The target, a bacterial DNA-binding response regulator (possibly a single domain of it), has this sequence: MRRIVVDMQNALFTDAIAAALRNFDSDFEVFESELPQKTAELCGDVRADVLIAEVTSCTPWTFEDRMKTRSELKKICRRCKIVLTVDENNEKNAADRVRRAKKDGLIDGFLYGSVSSAYLAAFIDTL

The starting design, a 65-residue minibinder, has this one: SYEKRLETMRELLAAAPEHLRDELAALIDEFEASSDPDELRAIFARFVEVVAGFKNPGYNGDDNQ

A model of the two together, with the target as the first chain:
């Protein structure tokens, strides 16, 4: 079982990601985080393998908020891989920071908001 | 699963730019020809890497600044 925590500002994106992963492989177990401030705790509680977290310009989904989550994960769920999603067209500053974080090894991957559900599921499957 | 990976590769091929379709189709042929689980995983990962070039530009640290 691969355990995936999903923390999105837009709840419809959460439902779409969960559906895509479950349709791709029944080995995926998907957990939805309702409180971004408790996302790292949830990852620890379920022993998450991957966190998929949206980055926006709004608190508590900002890049800074997600780096705080990353710091917490390093303490309580070190094996959890971190994948950030970002709207590359409408959040250009956040997208730049996300790309830099991936290049610097702070996160394990990222996905642009425009990717298809098929690509997302395939991407997560390869981690 | 084998079937879901194959289904996904075919869907991604159908959506791919024309200049990548020959390369992606060849990877599907390699996937269908293999029975080794490690080889199947590697072929699938390579397929996703090719798709990342147009679905996720800049993902591999190339010049997208």
């Amino acid at each position: 079982m691969r355990r995936i925590v999903v923390d999105m500002q837009n709840a419809l994106f959460t439902d779409a990601i969960a559906a895509a992963l479950r349709n791709f492989d029944s080995d995926f177990e998907v957990f939805e985080s309702e409180l971004p401030q408790k996302t790292a705790e949830l990852c620890g509680d379920v022993r998450a393998d991957v966190l998929i977290a949206e980055v926006t310009s709004c608190t508590p989904w900002t890049f800074e908020d997600r780096m705080k989550t990353r710091s917490e994960l390093k303490k309580i769920c070190r094996r959890c891989k971190i994948v950030l999603t970002v709207d590359e067209n409408n959040e250009k500053n956040a997208a730049d920071r996300v790309r830099r974080a991936k290049k610097d090894g702070l996160i394990d991957g990222f996905l642009y908001g425009s990717v298809s559900s098929a690509y997302l599921a395939a991407f997560i499957d390869t981690l | 699963s084998y079937e879901k990976r194959l289904e996904t590769m075919r869907e991604l091929l159908a959506a791919a730019p024309e200049h990548l379709r020959d390369e992606l189709a060849a990877l599907i042929d390699e996937f269908e020809a293999s029975s080794d689980p490690d080889e199947l995983r590697a072929i699938f990962a390579r397929f996703v890497e090719v798709v990342a070039g147009f679905k996720n530009p800049g993902y591999n640290g190339d010049d997208n600044q």

The site centres on a target helix carrying A118, Y119, A122, F123, D125 and T126. It also takes in N23 and F24 on another helix, a strand running from G109 to Y112, and the loop that follows. The binder's first helix brings K4, R5, T8 and L12 to this surface, its third helix brings F44, V48, V51 and K55, and its tail loop adds N56, P57 and Y59.

All the structures and binding effects described here are computed, and none is measured. Each mutant makes one change to the binder and is compared with the working design, the best version so far.

## Mutant 1: V48L

V48, on the binder's third helix, rests against target A122 and T126. With leucine here, the mutant comes out behind in the prediction, and valine stays. L48 keeps both contacts and reaches target Y119, while binder T8 loses touch with target F24. The longer side chain may hold the helices slightly out of position, so an added contact need not mean a better fit.

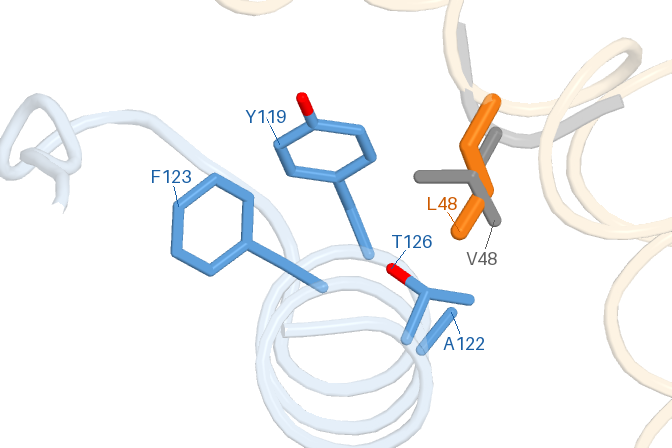
V48L, with the old side chain in gray, the new one in orange, and target Y119, A122, F123 and T126 in blue. In every panel, a dashed line is a polar contact in that particular model; some don't hold up in repeat predictions, and the text doesn't count them.

## Mutant 2: N56W

In the binder's tail, N56 hydrogen-bonds to the backbone of target F110 and Y112 and lies against Y119. Tryptophan makes the design far less likely to bind, by the model. W56 touches target Y112, V115 and Y119, but both hydrogen bonds vanish. Binder P57 also lets go of Y112, and binder K55 of Y119. Asparagine's small amide can both donate and accept hydrogen bonds, which probably suits an exposed strand better than a bulky ring does.

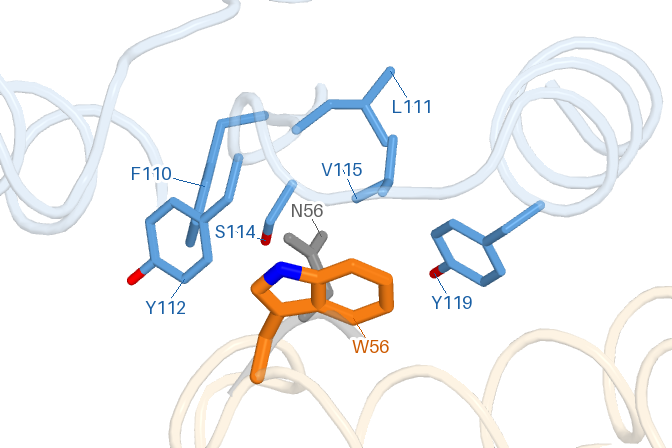
N56W among target residues including F110, Y112, V115 and Y119.

## Mutant 3: V51A

The change trims binder V51, a third-helix residue touching target Y119, to alanine. This mutant comes out ahead in the prediction and becomes the working design. A51 still meets Y119, and binder V48 now reaches target Y119 and F123 as well. The smaller side chain plausibly lets the helix settle closer, and alanine's greater liking for helices may also help.

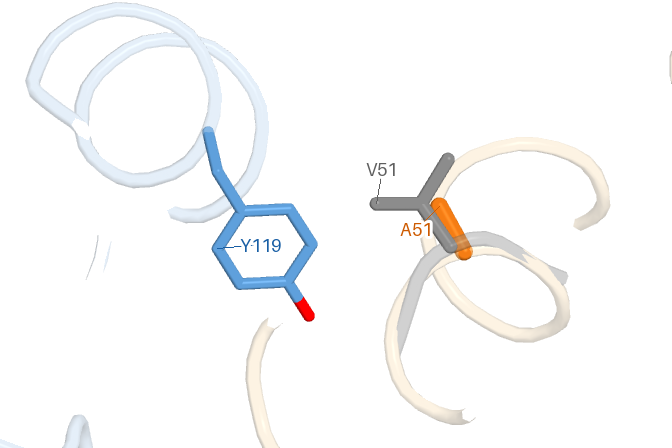
V51A beside target Y119.

## Mutant 4: P37E

Binder P37, early in the third helix, has no lasting contact with the target. Replacing it with glutamate leaves the prediction about level, so the change is not kept. E37 also stays clear of the target, which may explain why such different side chains do equally well.

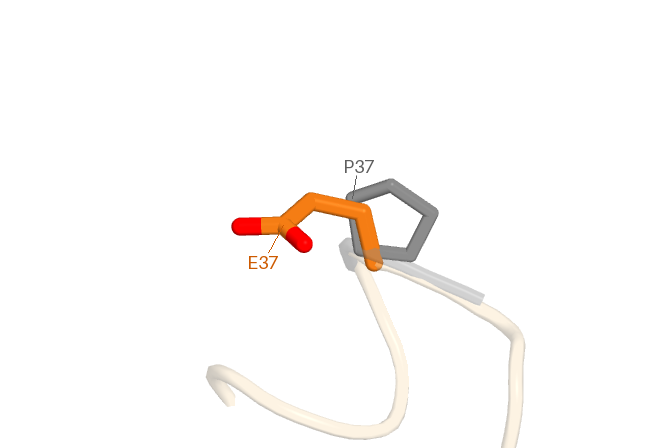
P37E, with no target residue near enough to draw.

## Mutant 5: R5M

R5, on the binder's first helix, forms a salt bridge with target D125. The methionine mutant falls far behind in the prediction. M5 only grazes target F24 and D125. Binder K4 gains a hydrogen bond to target N23, but binder A45 and V48 lose their contacts with target T126 and F123, respectively. Methionine has much of arginine's length but offers a carboxylate no polar partner, which is the likely problem.

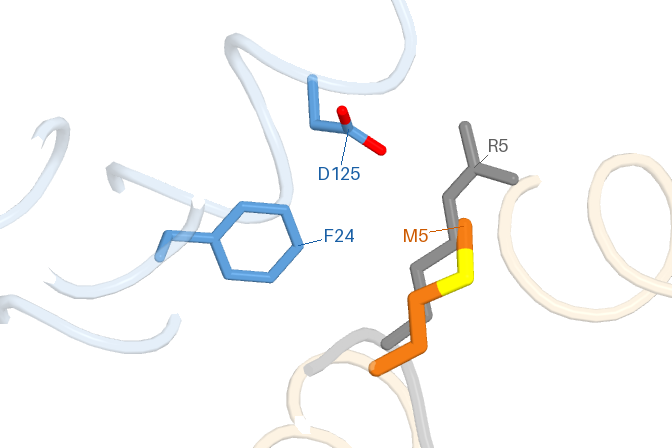
R5M near target F24 and D125.

## Mutant 6: Y59W

Y59, in the binder's tail, nestles among target K102, G109, F110 and F123. By the model, the design is less likely to bind with tryptophan here. W59 leaves that patch for target R99. Binder K4 also loses its hydrogen bond to the backbone of target N23, and binder A51 parts from target Y119. The double ring seems too large for the place tyrosine occupies.

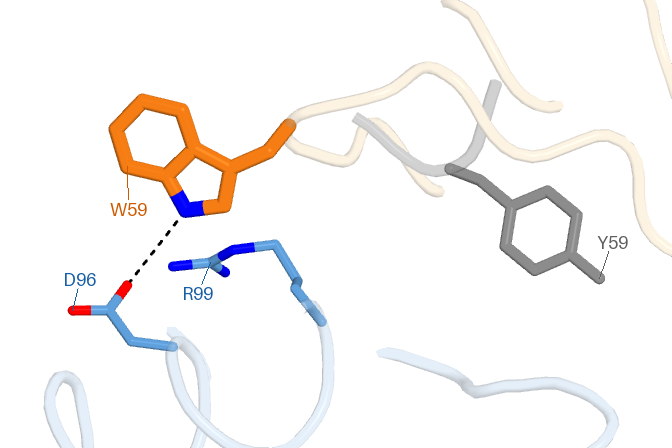
Y59W with target D96 and R99, the old binder overlaid on the new pose.

## Mutant 7: Y59A

The same binder tyrosine, lying against target K102, G109, F110 and F123, now becomes alanine. The prediction puts this mutant behind, and Y59 stays. A59 retains only the F110 contact, although binder N56 picks up target L111. Taken with the tryptophan result, this suggests a patch sized for one ring, which a methyl group cannot fill.

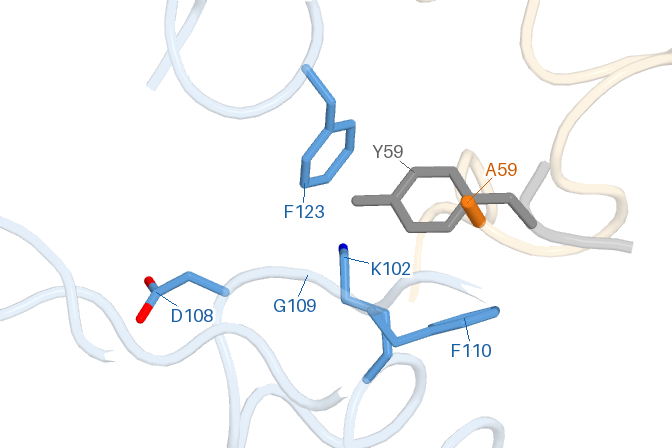
Y59A with target K102, D108, G109, F110 and F123.

## Mutant 8: D29A

D29 sits on the binder's second helix and does not consistently touch the target. With alanine, the design is about as likely to bind as before, by the model, and aspartate stays. A29 finds no partner either. The bond from binder K4 to the target N23 backbone and the contact between binder A51 and target Y119 both drop out, suggesting that neither is decisive.

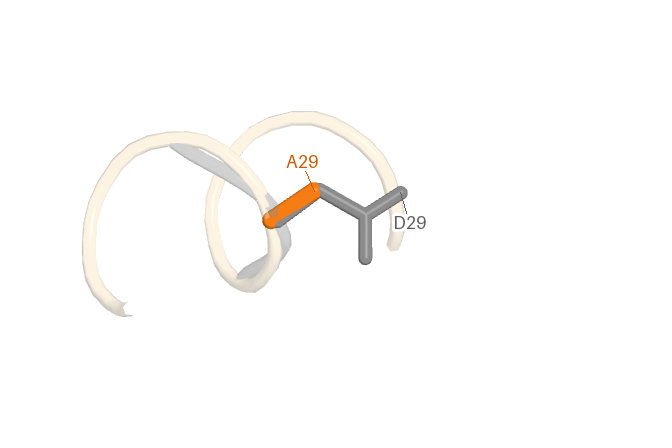
D29A, with no target residue in drawing range.

## Mutant 9: L40K

Lysine replaces binder L40, a third-helix residue with no regular partner on the target. The predicted result is roughly a tie, and the working design keeps leucine. K40 remains off the interface. Elsewhere, binder R5 gains contact with target F24 but also approaches the like-charged target R2. These effects may be small, or may cancel.

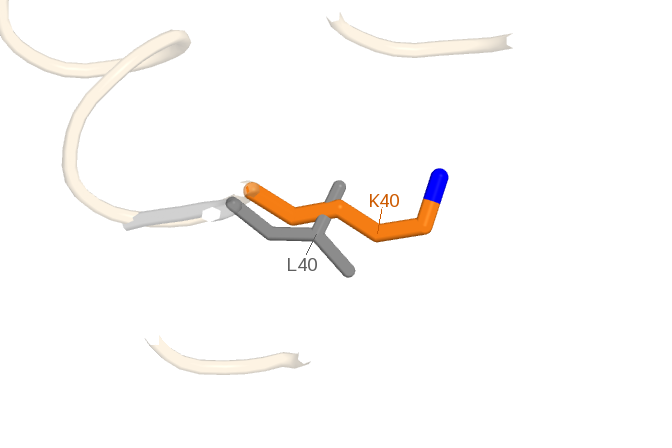
L40K, with no target residue close enough to show.

## Mutant 10: F44D

F44, on the binder's third helix, spans target F24, A122, D125 and T126. Aspartate here leaves the design far less likely to bind, by the model. The mutant cannot be placed reliably on the target, so its contacts are unknown. The change probably costs twice: it removes a broad nonpolar surface, and it would put a negative charge beside target D125.

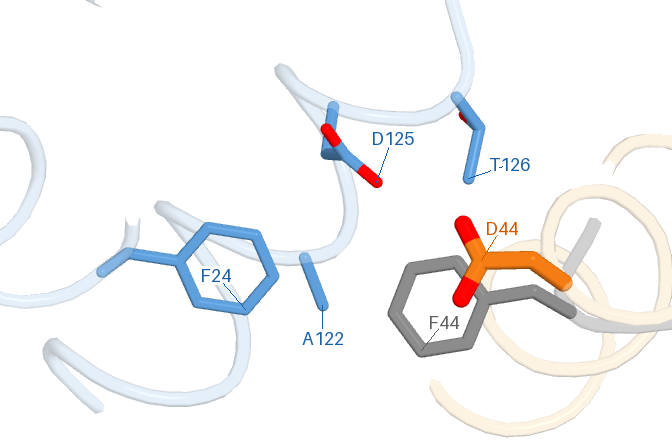
F44D overlaid on the earlier design's pose, with target F24, A122, D125 and T126.

## Mutant 11: K4F

On the binder's first helix, K4 lies along target F24 and hydrogen-bonds to the backbone of N23. Phenylalanine comes out behind in the prediction. F4 touches target F24 and D25 without the hydrogen bond, and binder A51 loses target Y119. Lysine may suit this edge because it combines a nonpolar stem for F24 with a charged tip for the polar surroundings.

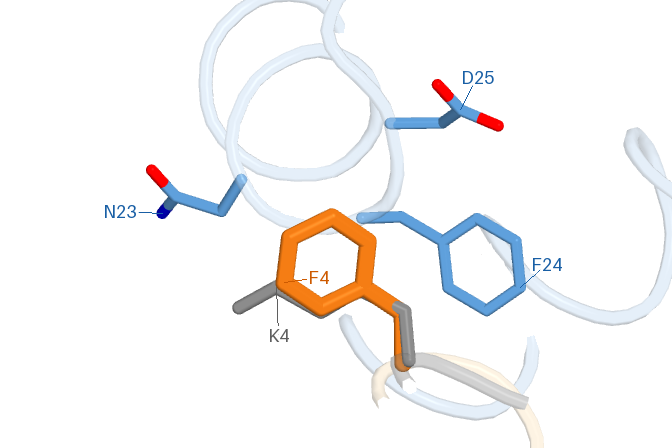
K4F beside target N23, F24 and D25.

## Mutant 12: A45Y

Binder A45, on the third helix, touches target T126. Enlarging it to tyrosine makes binding less likely, by the model. Y45 keeps that contact and adds a hydrogen bond to the backbone of target D125, but binder V48 separates from target F123. The ring may act as a wedge, disturbing nearby packing by more than the new bond repays.

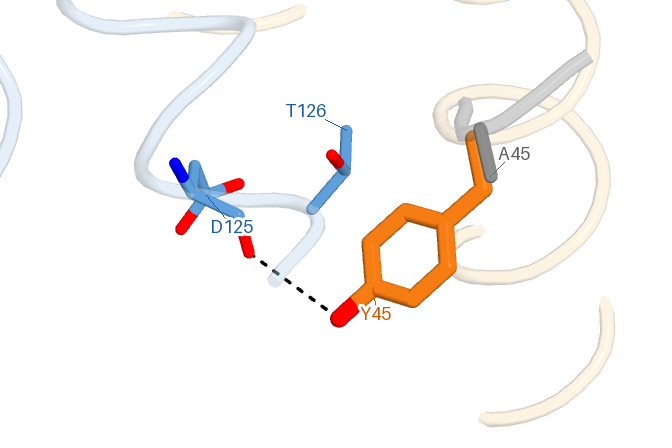
A45Y next to target D125 and T126.

## Mutant 13: R5A

This change cuts binder R5, the salt-bridge partner of target D125, down to alanine. In the prediction the mutant trails far behind, and no dependable bound arrangement emerges. There are no new contacts to interpret, but alanine and methionine share an inability to pair with D125, which points to that interaction as the important loss.

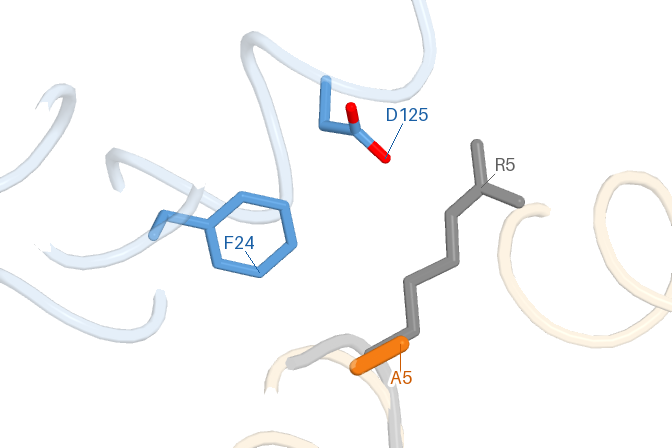
R5A with target F24 and D125.

## Mutant 14: P57W

P57, in the binder's tail, sits against target Y112 and hydrogen-bonds to it through its own backbone. The tryptophan mutant is far less likely to bind, by the model. The binder shifts, and W57 meets target V115 and Y119 instead. Binder N56 loses both bonds to the target strand and binder K55 loses Y119, although the backbone of binder V48 gains a hydrogen bond to Y119. Proline's rigid ring probably shapes the tail so that its neighbour can reach the strand.

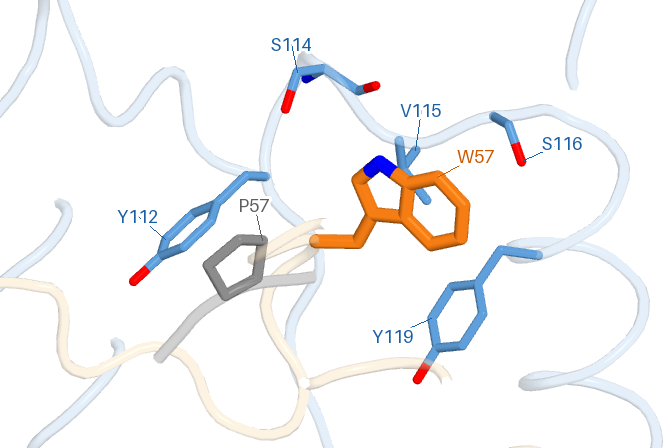
P57W with target Y112, S114, V115, S116 and Y119, the old binder overlaid on the new pose.

## Mutant 15: D63L

Near the end of the binder's tail, D63 only brushes target K103. Leucine makes little difference to the prediction and is not adopted. L63 skims target R99 and Y112, while binder K4 loses its bond to the target N23 backbone and binder A51 its contact with target Y119. This end of the tail seems too loosely engaged to benefit from a nonpolar side chain.

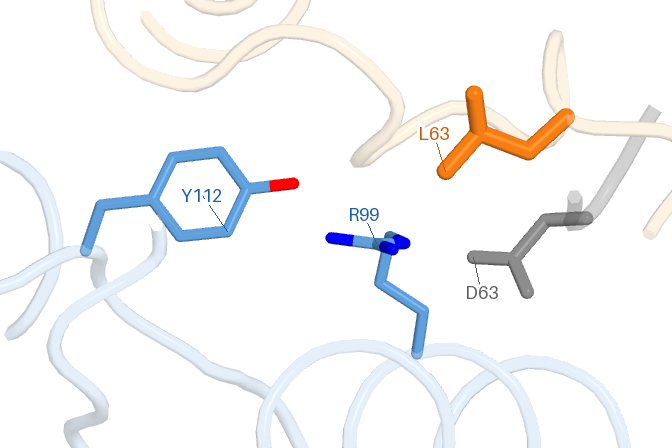
D63L with target R99 and Y112, the old binder overlaid on the new pose.

## Mutant 16: R5Y

Tyrosine now replaces binder R5, which pairs with target D125. The mutant comes out behind in the prediction, so arginine stays. Y5 lies against target F24 and D125 and hydrogen-bonds to the latter. Binder K4 gains a bond to target N23 and binder E11 reaches target A118, but binder V48 loses target Y119 and F123. The setback is smaller than with methionine or alanine, perhaps because a neutral hydrogen bond partly replaces the salt bridge.

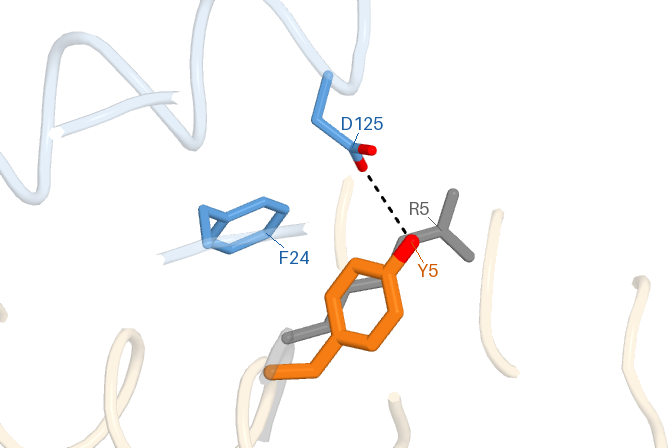
R5Y beside target F24 and D125.

## Mutant 17: K55Q

K55, at the end of the binder's third helix, leans on target Y119. With glutamine, the design is far more likely to bind, by the model, and K55Q joins V51A in the working design. Q55 keeps the Y119 contact and hydrogen-bonds to both the backbone and the side chain of target S116. Binder E11 and L12 now touch target A118, and binder Y59 bonds to the backbone of target D108. Lysine's tip can only donate hydrogen bonds, whereas glutamine's amide also accepts them. That pairing with S116 may anchor the helix end and help seat the rest of the binder.

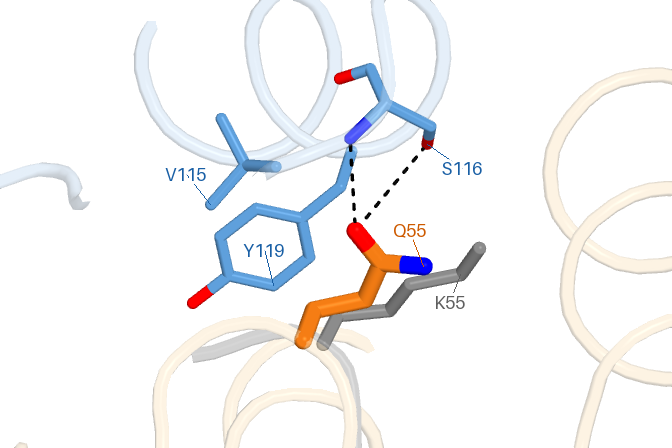
K55Q with target V115, S116 and Y119.

## Mutant 18: V48H

In the working design, binder V48 is surrounded by target Y119, A122, F123 and T126. Histidine puts the mutant far behind in the prediction, and valine stays. H48 hydrogen-bonds to Y119 and touches Y119, A122 and F123, but loses T126. Binder A52 also reaches Y119. The contacts alone do not explain so large a drop, though burying a bigger, polar ring in a snug, mostly nonpolar space is probably costly.

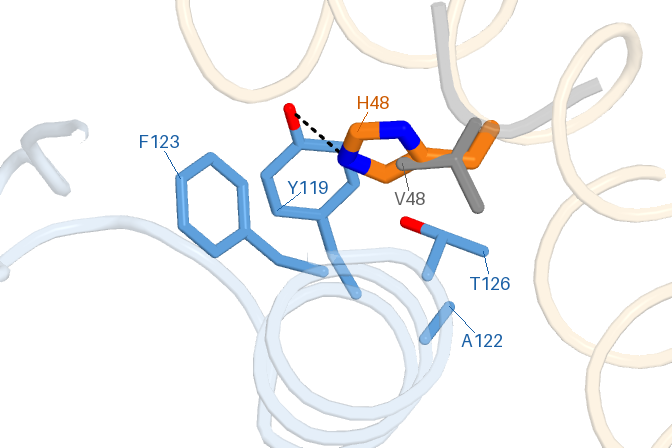
V48H among target Y119, A122, F123 and T126.

## What this target wants

The best design of the series carries V51A and K55Q. It comes out far ahead of the start in the prediction, and its interface is modelled with confidence.

Its sequence is: SYEKRLETMRELLAAAPEHLRDELAALIDEFEASSDPDELRAIFARFVEVAAGFQNPGYNGDDNQ

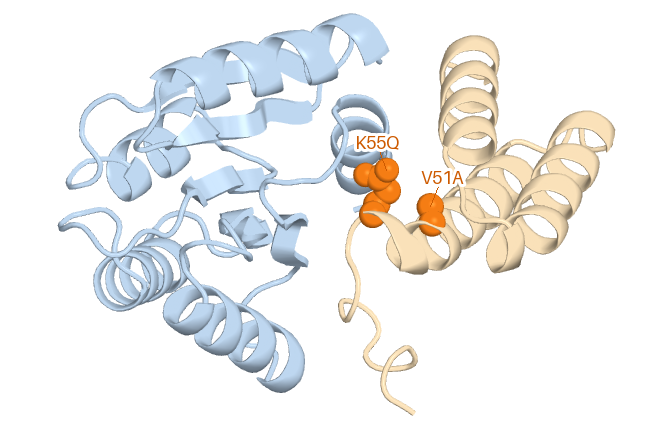
The whole final complex, with the target in pale blue, the binder in pale orange, and the side chains from V51A and K55Q as orange spheres.

The predictions favor a closely fitted nonpolar centre. Binder position 44 suits an aromatic ring spanning target F24, A122, D125 and T126, and position 48 a compact valine. At binder positions 45 and 51, alanine does better than the larger alternatives tried. Binder T8, E11 and L12 also line the interface, but their preferences are untested.

Around that centre, the predictions favor well-matched polar groups on the binder: arginine at 5 for target D125, lysine at 4 beside target N23 and F24, glutamine at 55 for target S116, and asparagine at 56 for the backbone of target F110 and Y112. The binder's tail also does best with proline at 57 and tyrosine at 59, while positions 29, 37, 40 and 63 each tolerate the one change tried.

The changes to avoid, by the model, are those that remove the binder's positive charge at 5, put an acid at 44, crowd 45 or 48, strip the ring from 59, or place tryptophan at 56, 57 or 59.